An arginine ringed by acidic binder side chains was the landmark of this site, a largely helical surface on a transcriptional regulator from Pseudomonadota.

Target sequence: MTNEVVAAHQDAMLKRLARVEGQVRGLQAMIRRGDDCEAIAQQFSASRKALDRAYQQMLMCLVEEAMLDPQQDPAATLERVRAIFTKYS

Starting minibinder, 94 residues long: SYLKNLKNFYDQVEKVLGKKEADDFLSYAQTIYKKRPELIIEALSLMQQKFDKREEVGEGEDNSEDDKEEEEDLKSELTRIAYKFVKSFGKELQ

Computed backbone of the complex, before any changes:
Amino acid sequence: MTNEVVAAHQDAMLKRLARVEGQVRGLQAMIRRGDDCEAIAQQFSASRKALDRAYQQMLMCLVEEAMLDPQQDPAATLERVRAIFTKYS
Amino acid sequence: SYLKNLKNFYDQVEKVLGKKEADDFLSYAQTIYKKRPELIIEALSLMQQKFDKREEVGEGEDNSEDDKEEEEDLKSELTRIAYKFVKSFGKELQ
């Protein structure tokens, strides 16, 4: 079962990861042509931020999946969300 | 505090989803508070902590305009999740 909620998160994660992939390719090109280290560091920093956003998108997917269980009471759901946030800070 | 977090999420839901959804969010949150106050207090606190982290990241000095837009998108998604969470709990307890 692929529900619309999970599919939307997957699409968002793929878009964010595509940006990271492009940034990594850009870093490789900068390194090959000998761009200065500060320019490379700035692009590296941007790539780390972009990857963090993809990670946060995945975390939101986990949280929303936890909320989809119709048989789970609110307290149990909240405990799962707290566990997810603790594990994947 | 709970009331501050509730107001912040009311405002965010209104911005992202509209006034009707924000009013529904408030109504559901109030319903949950009457029956299970510790649950809604903790739920909004957890969501607010994540929201505040994205605010902090988005206010960093090294952020481009694209970075700021990406962080706003993440905050909007978190807002939608908070809305769905509170709506689901509120409907269950009505």

That arginine was the target's R53, and the site ran on past its M60 toward its L78 and F85. The binder faced it with helices 3 and 4 and the loop between them. Every structure and outcome here was computed, and none was measured. Each variant carried replacements in the binder and was compared with the baseline, the best design up to that point.

## Variant 1

For the binder carrying E71Q + D73Y, predicted association was disfavored relative to the baseline. In helix 4, E71 had formed a salt bridge with target R53, while D73 had only grazed target R16. Losing the bridge may have mattered, but the variant could not be placed reliably.

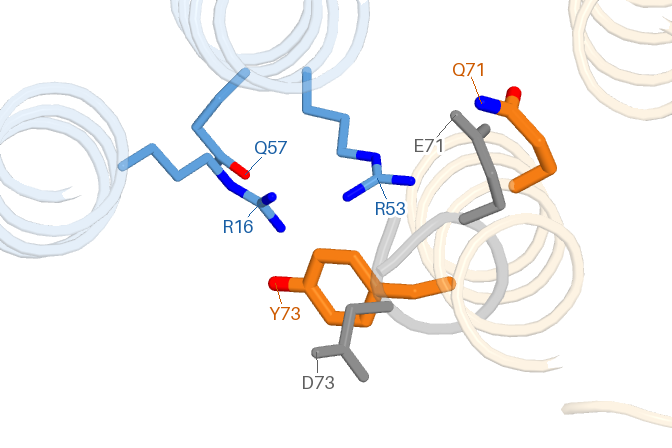
E71Q + D73Y near target R16, R53 and Q57, with old side chains gray, new ones orange and target residues blue. Only one of the repeated predictions is pictured each time, with dashes for its possible hydrogen bonds; some don't hold up in repeat predictions, and the text doesn't count them.

## Variant 2

L74K + E92H made the modelled binding far worse. Binder L74 had nestled among target R16, R53, Q56 and M60, and E92, farther along helix 4, had rested on target P74. No dependable pose emerged, so repulsion between lysine and the arginines remained an inference.

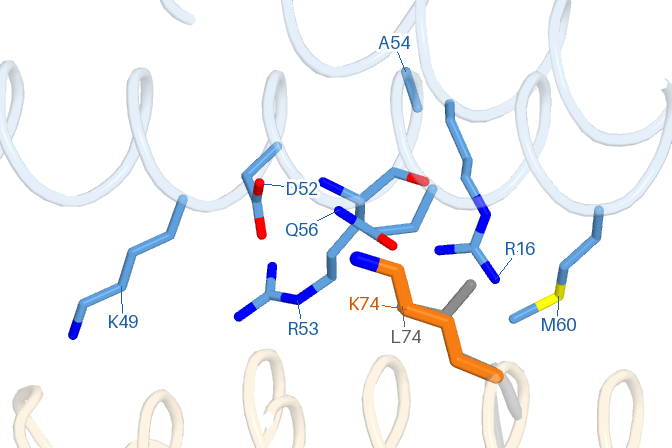
L74K laid onto the earlier pose, near target R16, R53, Q56 and M60.

## Variant 3

L74Y, compared with the baseline, was predicted to reduce affinity sharply, so this position was sensitive on its own. The ring may have been too bulky for leucine's place, although the variant's placement was uncertain.

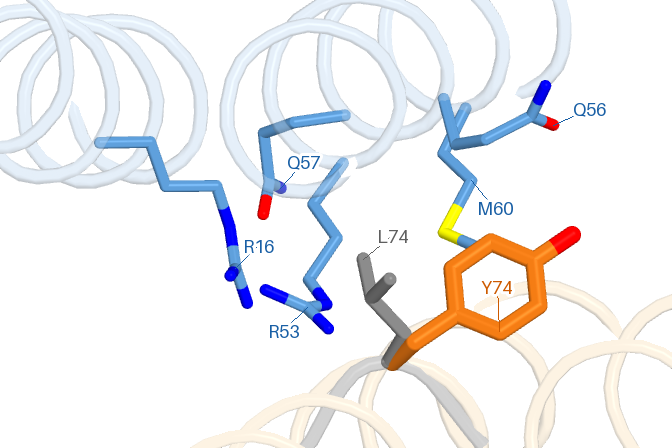
L74Y laid onto the earlier pose, near target R16, R53, Q56 and M60.

## Variant 4

With E70D + L78A, computed association was disfavored. In helix 4, E70 had bridged to target R16 and R19, and L78 had brushed target M60. Both replacements shortened the binder's reach, but without a trustworthy structure neither could be singled out.

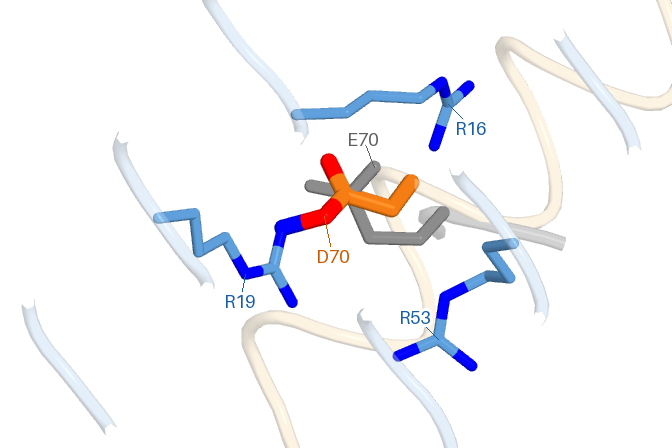
E70D beside target R16, R19 and R53.

## Variant 5

R54I made the predicted binding better and was carried forward. This helix 3 arginine had paired with target D52 while sitting close to the like charge of target R53. Isoleucine instead lay against target M60, and binder V57 settled on target D52. Nonpolar packing apparently suited this spot better than a charge did.

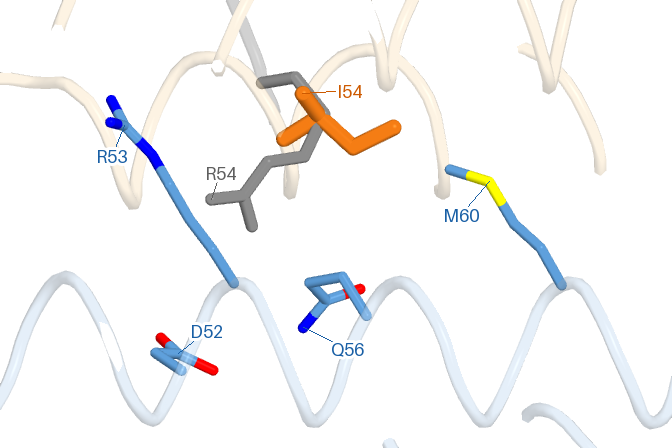
R54I with target D52, R53, Q56 and M60.

## Variant 6

F89T was predicted to preserve affinity, and the baseline stayed. Late in helix 4, threonine touched target P74 as phenylalanine had, suggesting that this contact did not need a large ring.

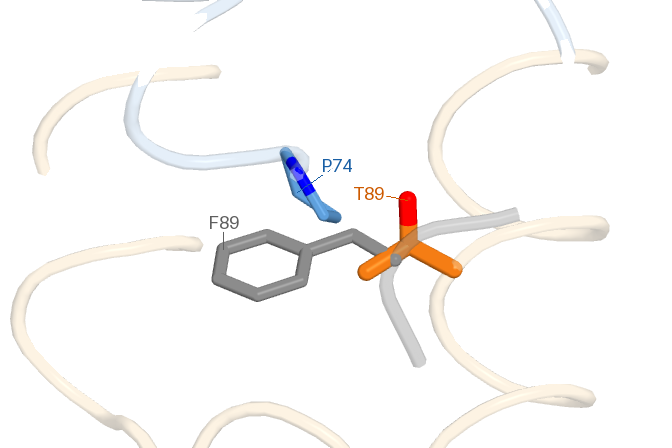
F89T beside target P74.

## Variant 7

For the binder carrying L78Y, modelled association was disfavored. Tyrosine leaned on target M60, which leucine had only skimmed, but binder I54 lost M60 and binder L74 lost target Q57. The ring may have gained its contact by crowding its neighbors.

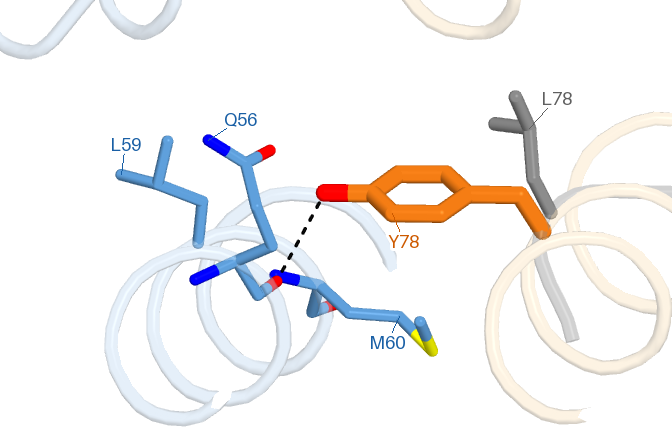
L78Y with target Q56, L59 and M60.

## Variant 8

K50F made the computed binding far better and joined the baseline. The helix 3 lysine had hydrogen-bonded to target Q56 and touched target F85. Phenylalanine spread across target Q56, L59, M60 and F85, although binder I54 lost M60. Covering this largely hydrophobic patch probably outweighed the lost hydrogen bond.

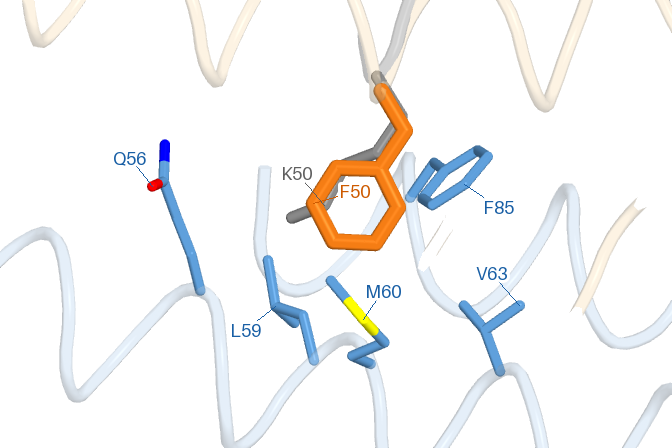
K50F among target Q56, L59, M60, V63 and F85.

## Variant 9

D66W was expected to leave affinity about the same and was not kept. Aspartate, early in helix 4, had formed a salt bridge with target R19. Tryptophan lay against target R19 and A50, while binder E70 also lost its bridge to R19. Added packing seemed to offset the lost charge pairs.

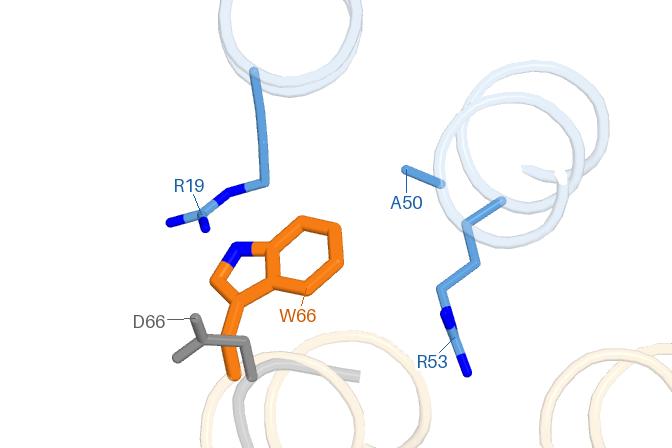
D66W near target R19, A50 and R53.

## Variant 10

With A43T + D67A, predicted association was less favorable. Threonine in helix 3 made fuller contact with target L78, but alanine gave up D67's salt bridges to target K49 and R53, and binder E70 lost its bridge to target R16. Those losses were the likelier cause, though the replacements were not separated.

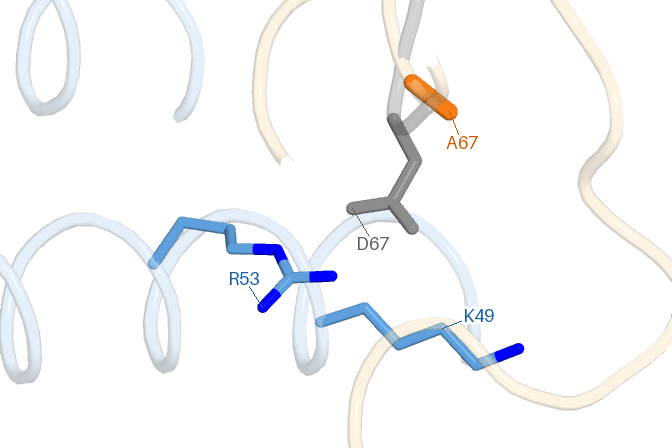
D67A beside target K49 and R53.

## Variant 11

E77Q + F89V made the modelled binding better, and both entered the baseline. In helix 4, glutamine kept the hydrogen bond to target Q57, gave up contact with target M60 and removed a negative charge near target E64. Valine still touched target P74, while binder F50 shifted toward target V63 and V81. Relief of repulsion was plausible, but neither replacement was tested alone.

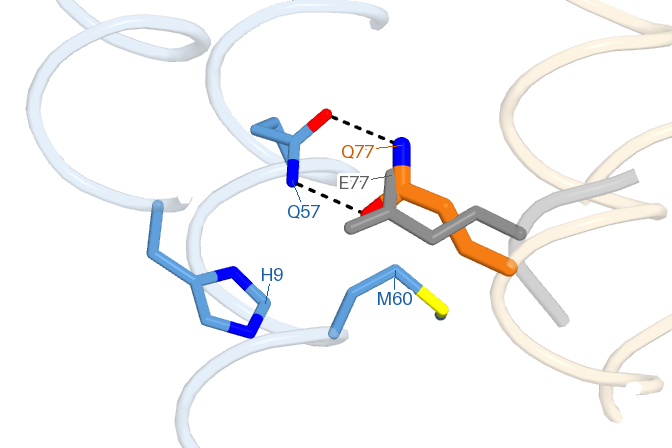
E77Q with target H9, Q57 and M60.

## Variant 12

E70Y + E71W was predicted to reduce affinity. Between them, the glutamates had bridged to target R16, R19 and R53. Both rings found packing, and tyrosine hydrogen-bonded to target Q56, but this arginine-rich surface appeared to prefer the acids.

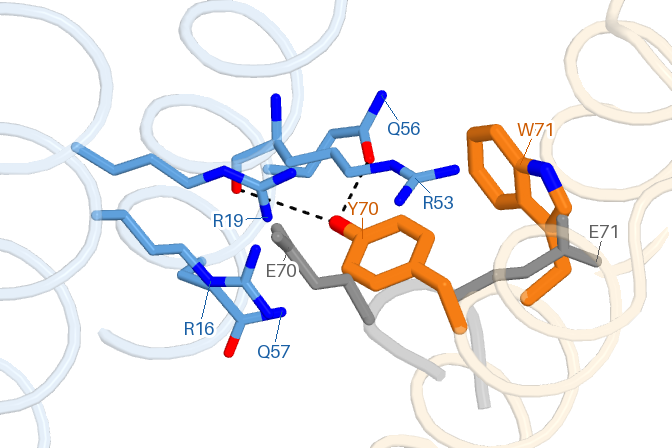
E70Y + E71W near target R16, R19, R53 and Q56.

## Variant 13

For the binder carrying K53T + F85M, computed association was disfavored. Threonine in helix 3 lost lysine's contact with target S89. Binder F85 in helix 4 had spanned target M67, P74, T77 and L78, whereas methionine kept only M67. Either loss could have contributed.

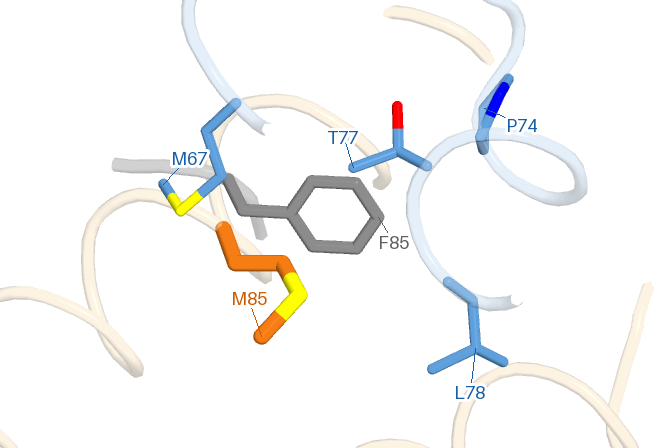
F85M with target M67, P74, T77 and L78.

## Variant 14

V86I made little difference to predicted binding and was set aside. Neither side chain at this helix 4 position engaged the target consistently.

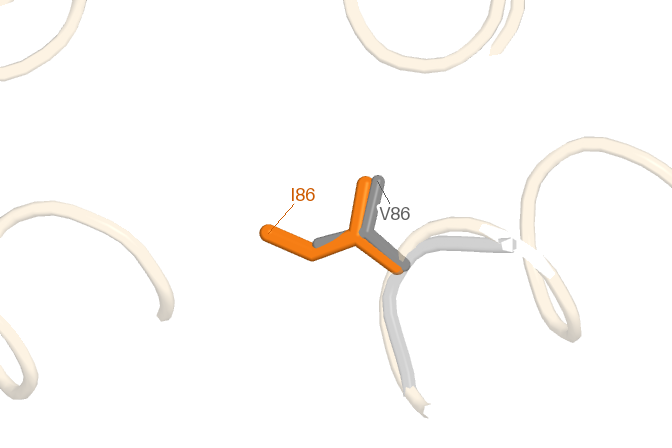
V86I, with no target residue close enough to draw.

## Variant 15

L74E was predicted to lower affinity. In this baseline, leucine had rested on target Q56 and Q57. Glutamate lost Q57 but formed salt bridges with target R16 and R53, so the contacts alone did not explain the decline. Together with the lysine and tyrosine variants, it suggested a preference for a moderately sized nonpolar side chain.

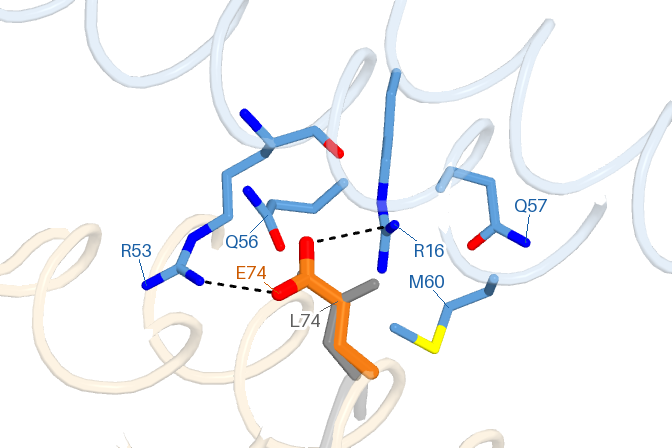
L74E among target R16, R53, Q56 and Q57.

## Variant 16

With L78R, modelled association was strongly disfavored. Binder L78 by now sat against target M60, which arginine scarcely reached, and binder F50 lost target V81. A long, charged side chain probably fitted poorly beside this hydrophobic patch.

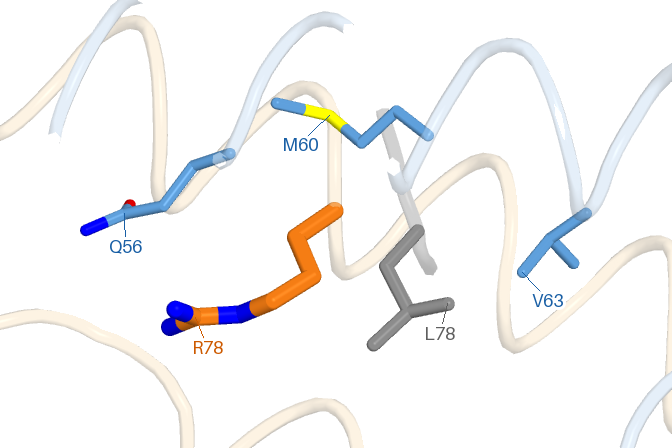
L78R near target Q56, M60 and V63.

## Variant 17

L39V + Q49L left computed binding much the same, and the baseline stood. In helix 3, valine kept target P74 but lost target A75 and L78, while leucine touched target F85 as glutamine had. Gains elsewhere, including a salt bridge from binder R36 to target D73, may have compensated.

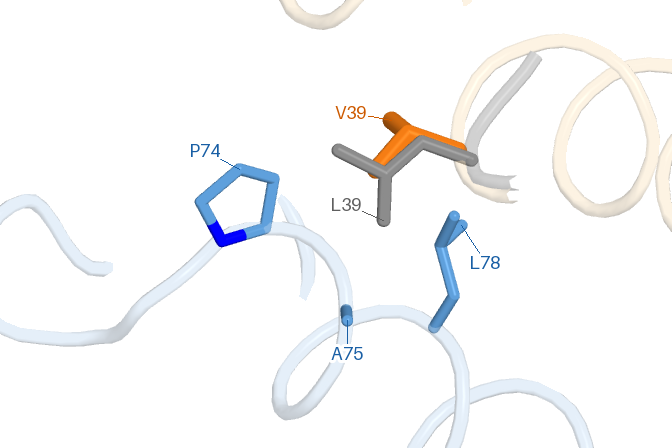
L39V beside target P74, A75 and L78.

## Variant 18

I54E was predicted to reduce affinity greatly. Isoleucine had made a backbone hydrogen bond to target R53, whereas glutamate merely grazed target Q56, and binder F50 lost target V63 and V81. Both charges had now fared worse than isoleucine, pointing to a nonpolar preference here.

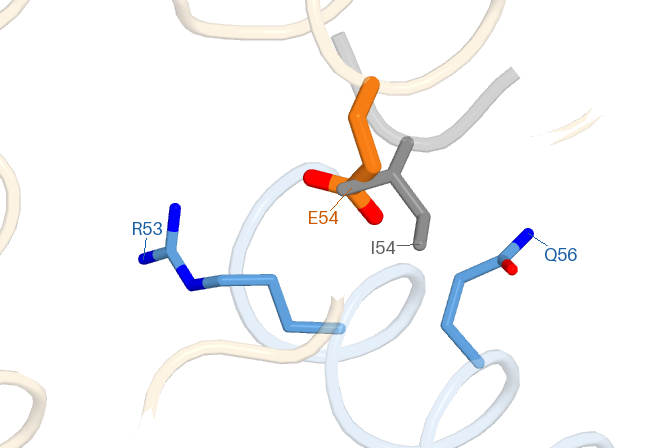
I54E with target R53 and Q56.

## Variant 19

For the binder carrying E71A + F85L, predicted association was far less favorable. Alanine surrendered the salt bridge to target R53, and leucine kept target M67 but lost target P74, T77 and L78. Both the charged and hydrophobic regions lost contacts, and their shares could not be separated.

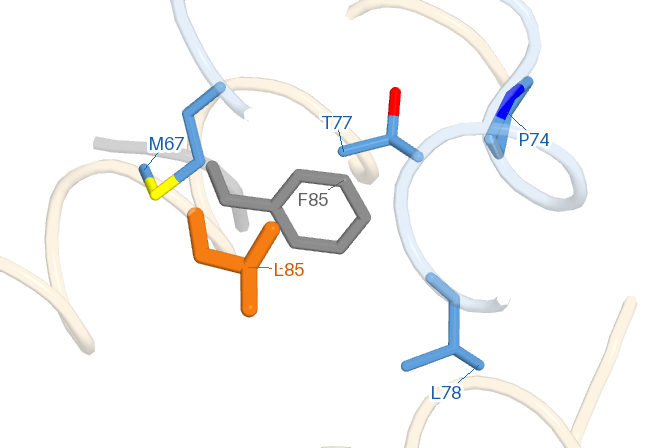
F85L with target M67, P74, T77 and L78.

## What the predictions favored

The best design carried K50F + R54I + E77Q + F89V. It was predicted to bind far better than the start, with a confidently modelled interface.

Final sequence: SYLKNLKNFYDQVEKVLGKKEADDFLSYAQTIYKKRPELIIEALSLMQQFFDKIEEVGEGEDNSEDDKEEEEDLKSQLTRIAYKFVKSVGKELQ

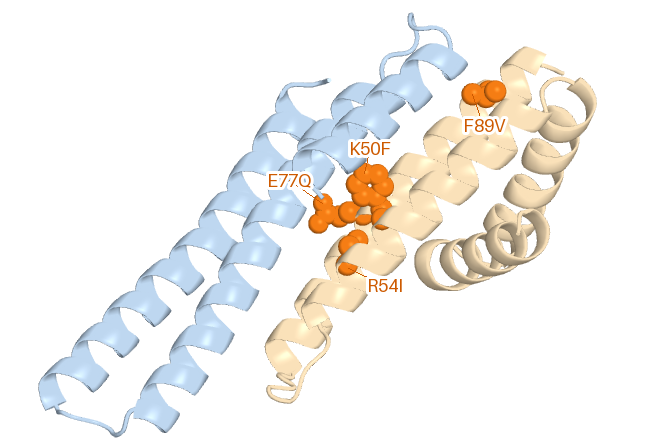
The final complex, with the target pale blue, the binder pale orange and side chains that differ from the start as orange spheres.

Against the target's hydrophobic surface, the predictions favored phenylalanine at binder position 50, isoleucine at 54 and leucines at 74 and 78. Charges at those positions fared worse, as did tyrosine in place of either leucine. Phenylalanine also appeared preferable at binder position 85, although it was only replaced in pairs.

Opposite target R16, R19, K49 and R53, the predictions favored acids at binder positions 67, 70 and 71, and near target E64, neutral glutamine at 77, again on paired evidence. Binder positions 39, 49, 66, 86 and 89 tolerated the replacements tried. Overall, the favored binder met the basic patch with acids and kept charge and excess bulk out of its own nonpolar contacts.